The target is restriction endonuclease subunit S from Coriobacteriia.

Target sequence: MAQFTALSPNENWTEGRADSYYEIGIGKTPPRKEPEWFSDVKADNHVWLSIKDMGEAGTYSLDSSEYLTDAAVNGKNVRRVPAGSVLLSFKLTVGRVKIAGCNMTTNEAIACFASDDKRKLAYAYPYLRSFDYGKLGSTSSIATAVNSKTVKAMPFAMPDDLELSEFYLSTKPIYEQLLATAKESRFLAQLRDVLLPKLMSGEIDVSKVDLTQLNSHLA

Starting nanobody, numbered sequentially along the chain: QVQLQESGGGLVQAGGSLRLSCTTSGFTISNFILSWFRQAPGEEREFVGAINIDGGNTYYADSVKGRFTISRDNAKNTFYLQMNSLKTEDTAVYYCAAFPQEGPPRFGANYWGQGTQVTVSS

All structures and binding outcomes described here are computational predictions, not measurements.

## Design 1: P105R

Set against the starting sequence, the P105R variant is predicted to bind better. The starting nanobody has no reliable pose, whereas the variant docks with its new CDR3 arginine in a salt bridge to target D40. It becomes the parent sequence.

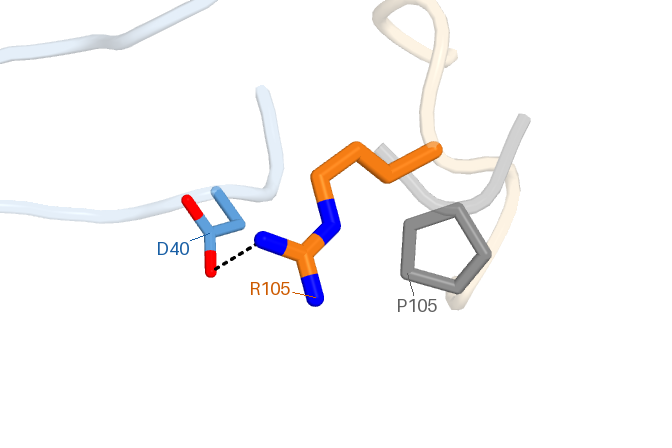
P105R beside target D40, with the old side chain gray, the new one orange and the target blue. These views use one predicted model apiece and draw its polar contacts as dashes; the discussion ignores those that don't recur across predictions.

## Design 2: R105A

For R105A, the prediction is essentially no change in affinity, and the parent sequence is kept. Alanine gives up the salt bridge to target D40, which suggests that the preceding gain owes more to removing proline than to adding charge.

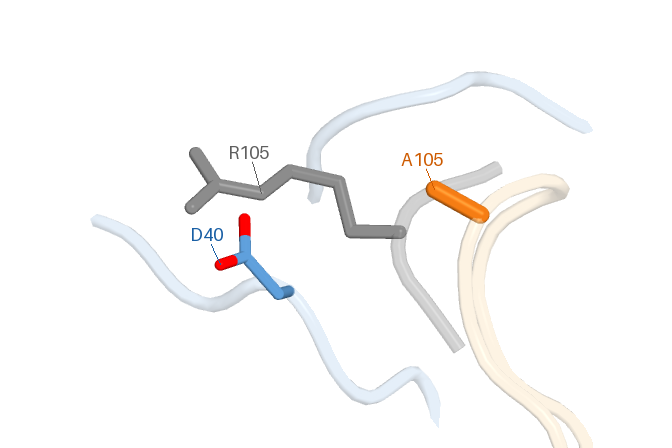
R105A with target D40.

## Design 3: F99D

The predicted effect of F99D on binding is strongly positive, and it is carried forward. This CDR3 position still lies against target V194, but aspartate adds a salt bridge to target K198, a likely source of the gain. Binder framework residues F37, E43 and W112 also gain contacts with target K198, K208 and E203, respectively.

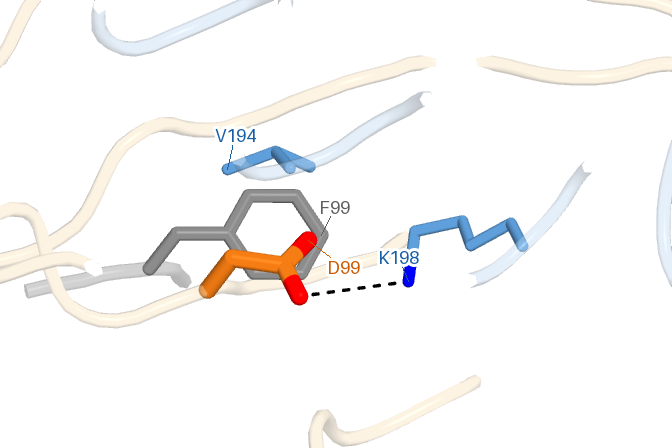
F99D with target V194 and K198.

## Design 4: I51Y

As far as modelled binding goes, I51Y is neutral, and it is not retained. Either side chain at this CDR2 position only grazes target F187. A new salt bridge between binder D54 and target R186 brings no evident benefit.

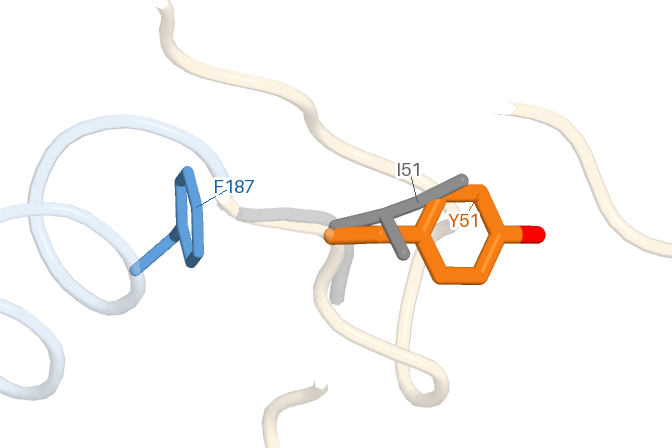
I51Y with target F187.

## Design 5: I33N+Y59V

With I33N+Y59V, predicted binding is sharply down from the parent sequence. In the parent, I33 in CDR1 rests on target Q190, and Y59 in CDR2 covers target F187, L188, L191 and L214. The variant cannot be placed reliably. Lost hydrophobic packing is a plausible cause, although the two substitutions cannot be judged separately.

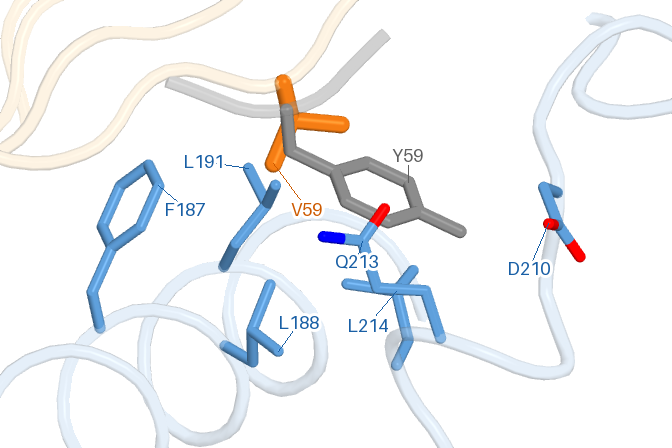
Y59V with target F187, L188, L191 and L214.

## Design 6: Y59R

Compared with the parent sequence, Y59R is predicted to be far inferior. Arginine keeps contact with target L188 and L191 and hydrogen-bonds to Q213, but loses F187 and L214. This nonpolar patch appears better matched by an aromatic ring than by a flexible, charged side chain.

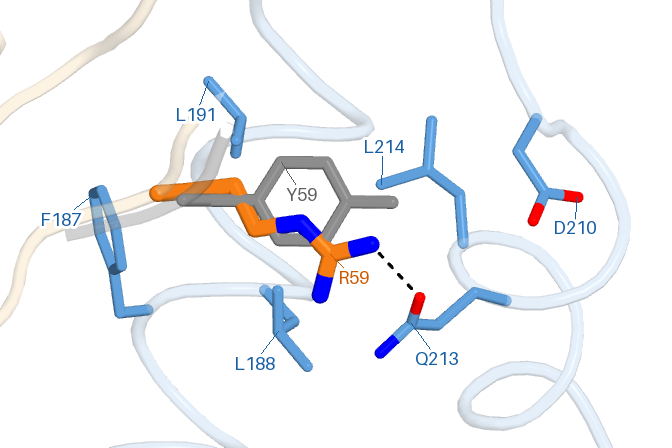
Y59R with target F187, L188, L191, Q213 and L214.

## Design 7: N52S+Q101Y

For N52S+Q101Y, the predicted outcome is a large gain of affinity, and both substitutions enter the parent sequence. Serine in CDR2 meets target F187, as asparagine does. In CDR3, glutamine only brushes target K42 and Q190, whereas tyrosine packs against both and against D63, to which it also hydrogen-bonds. Binder N31 gains a hydrogen bond to the backbone of target A43, and binder I33 trades target Q190 for V194. The contacts point to tyrosine, but this design does not isolate its contribution.

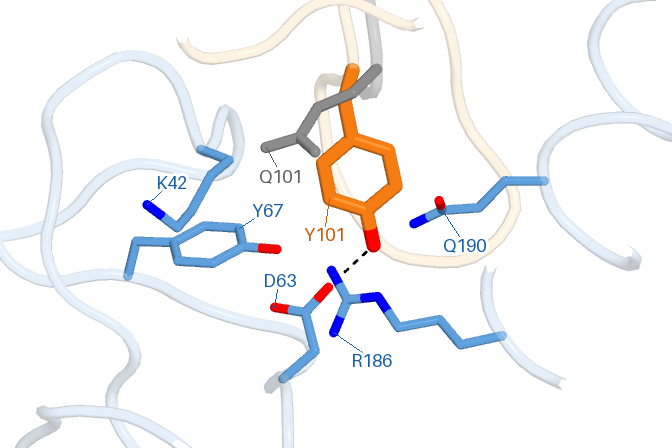
Q101Y with target K42, D63, Y67, R186 and Q190.

## Design 8: A50K+D99L

The computed effect of A50K+D99L on binding is strongly negative, and no dependable pose emerges. Lysine introduces bulk and charge where the small CDR2 alanine sits against target L191, while leucine cannot form the salt bridge to target K198. Either change, or both, could be responsible.

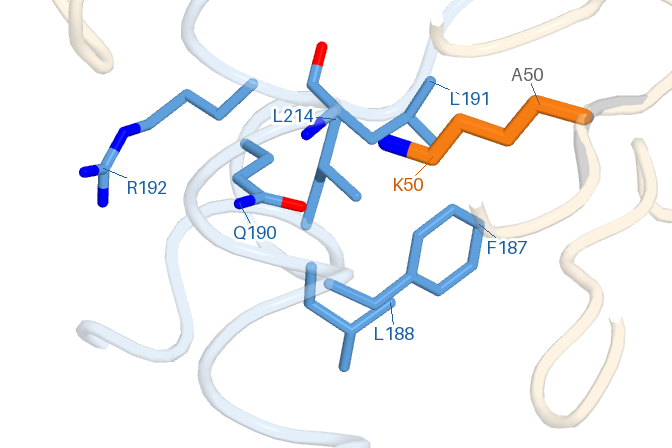
A50K overlaid on the parent pose, near target F187, L188, Q190 and L191.

## Design 9: R105P

In terms of predicted binding, R105P is highly detrimental. In the current parent sequence, arginine forms a salt bridge with target D193, despite the nearby positive charge of target R192. Proline still touches D193 but cannot pair with its charge, and binder I33 and R45 lose packing contacts elsewhere. Since alanine is tolerated in an earlier background, proline's constraint on the loop may matter as well as the missing salt bridge.

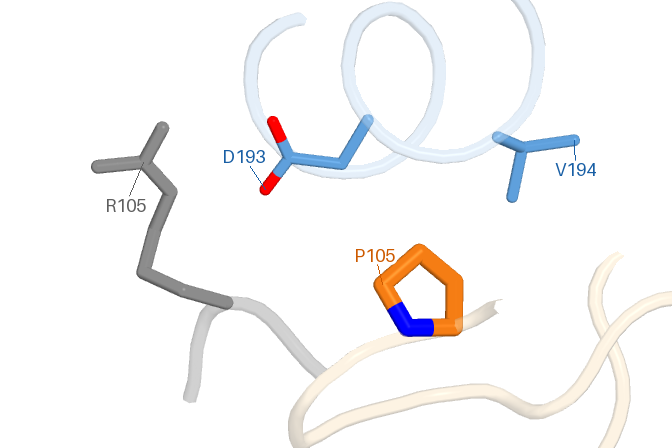
R105P with target D193 and V194, the parent binder overlaid on the variant's pose.

## Design 10: Y101V

Y101V on the binder takes predicted binding far below that of the parent sequence. Valine reaches only target Q190, giving up K42 and the hydrogen bond to D63. Binder E102 and P104 also lose contacts with target K42 and S64, suggesting that tyrosine helps hold this stretch of CDR3 against the target's loops.

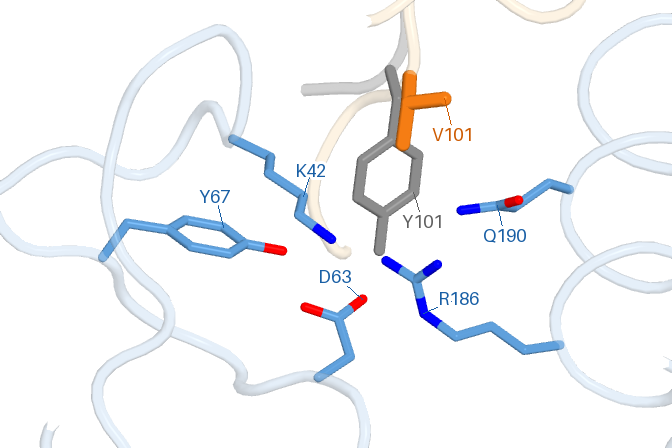
Y101V with target K42, D63 and Q190.

## Design 11: S52T+Y59T

Set against the parent sequence, S52T+Y59T is expected to bind much more weakly. Both threonines touch target F187, but position 59 no longer reaches target L188, L191 or L214. Uncovering this patch is the likelier explanation, though a cost from S52T cannot be excluded.

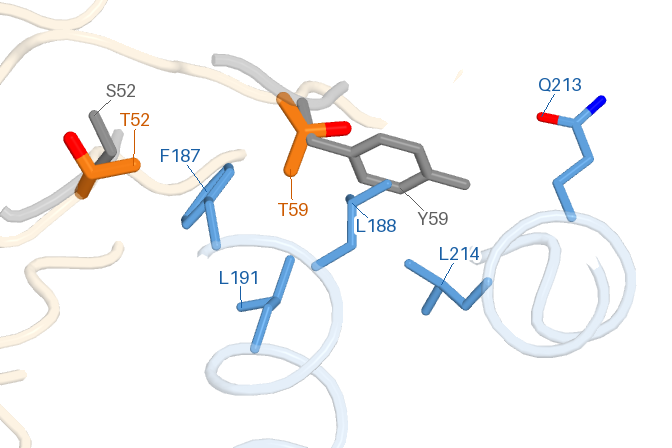
S52T+Y59T with target F187, L188, L191, Q213 and L214.

## Design 12: S52A

For S52A, no appreciable change in affinity is predicted, and serine stays. Alanine preserves the contact with target F187, so the serine hydroxyl appears dispensable.

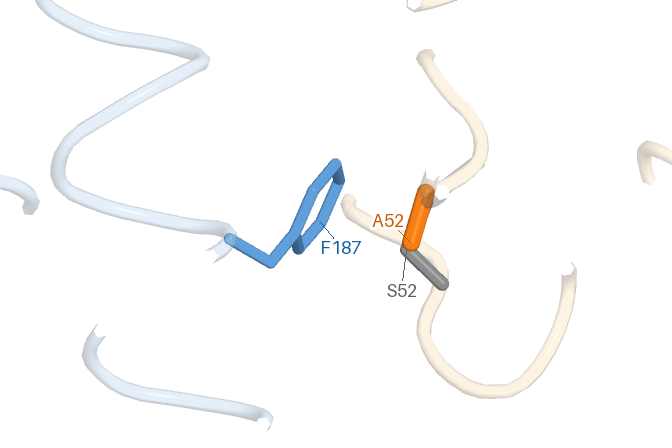
S52A with target F187.

## Design 13: N31S

The modelled effect of N31S on binding is strongly negative. The shorter CDR1 side chain loses the hydrogen bond to the backbone of target A43. Binder Y101, P104 and R105 also lose packing against target D63, S64 and D193, respectively, so asparagine may help to seat CDR3.

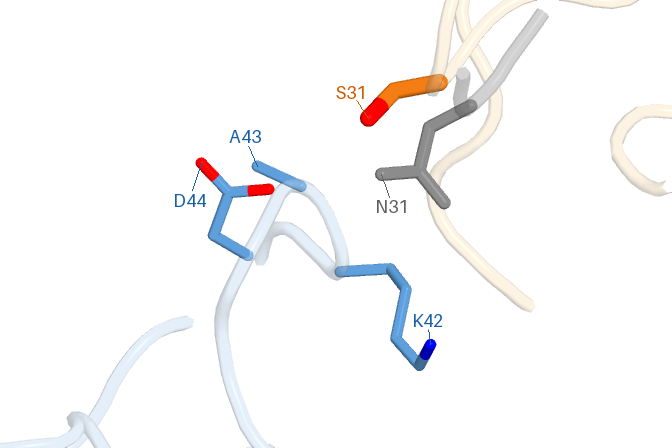
N31S with target K42, A43 and D44.

## Design 14: S52M

As far as predicted binding goes, S52M is severely detrimental. Methionine keeps target F187 and adds Q190, while binder N57 loses contact with target E184. Given the tolerance for alanine, the longer side chain probably disturbs the fit of CDR2 along the helix.

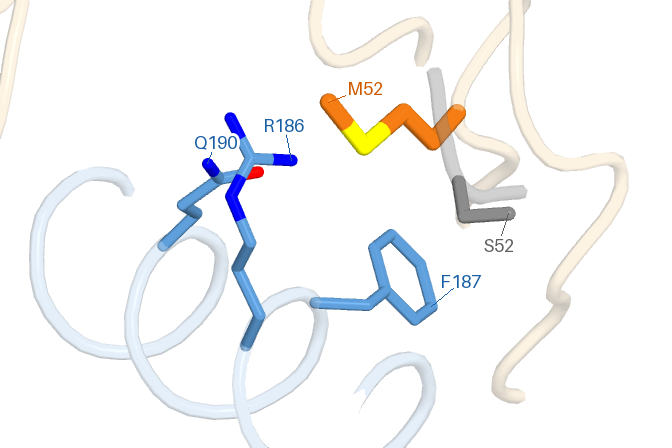
S52M with target R186, F187 and Q190.

## Design 15: R106K

With R106K, predicted binding is level with the parent sequence, which is kept. Both basic residues at this CDR3 position hydrogen-bond to the backbone of target D40, consistent with a conservative exchange.

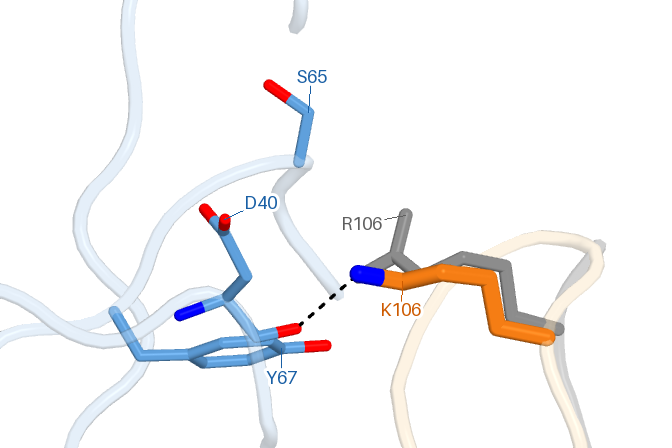
R106K with target D40, S65 and Y67.

## Design 16: Y101W

Compared with the parent sequence, the Y101W variant has inferior predicted binding. Tryptophan lies against target Q190 and D193 but loses K42 and D63, and binder N31 loses its hydrogen bond to target A43. The penalty is smaller than for valine, suggesting that a large ring partly substitutes for tyrosine without reproducing its shape or hydroxyl.

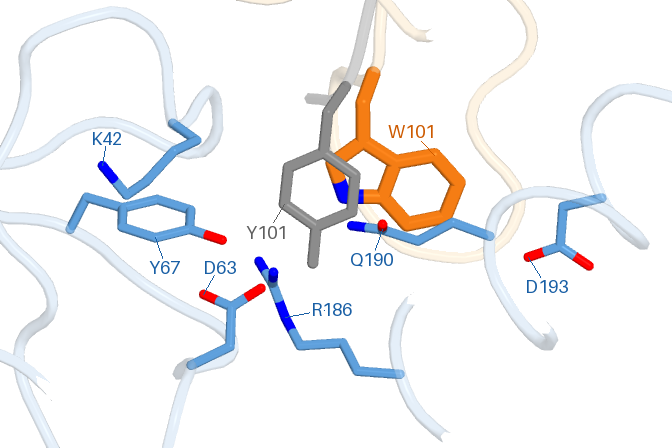
Y101W with target K42, D63, Q190 and D193.

## Sequence and interface preferences

The best design overall is Design 7, which carries N52S+F99D+Q101Y+P105R and is predicted to bind far better than the starting nanobody.

Final sequence: QVQLQESGGGLVQAGGSLRLSCTTSGFTISNFILSWFRQAPGEEREFVGAISIDGGNTYYADSVKGRFTISRDNAKNTFYLQMNSLKTEDTAVYYCAADPYEGPRRFGANYWGQGTQVTVSS

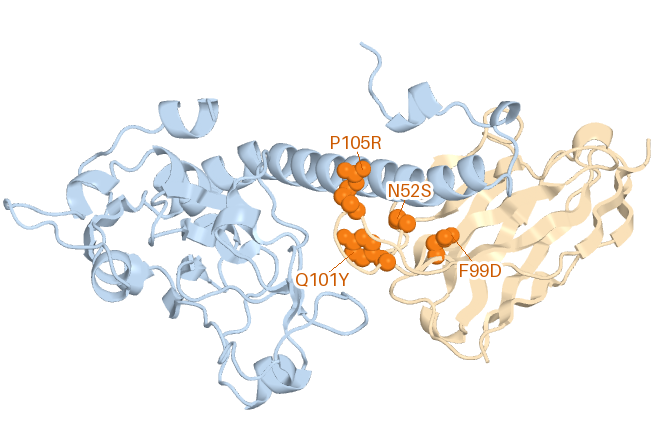
The final complex, with the target pale blue, the binder pale orange and side chains that differ from the start shown as orange spheres.

The predictions favor a binder that covers the target's hydrophobic helical face and makes polar contacts around it. Binder Y59 supplies an aromatic ring over target F187, L188, L191 and L214. Binder I33, F37, F47, A50 and F107 extend the nonpolar packing, although none is varied alone. An aspartate at binder position 99 complements target K198, while tyrosine at 101 and asparagine at 31 provide hydrogen bonds to the target's loops at D63 and A43.

Binder position 52 fares best with a small residue, serine or alanine. Position 51 accepts isoleucine or tyrosine, and 106 accepts arginine or lysine. Arginine suits 105, though the need for its charge is unproven. The predictions disfavor proline at 105, a long side chain at 52, shortening N31, and the tested replacements for the tyrosines at 59 and 101.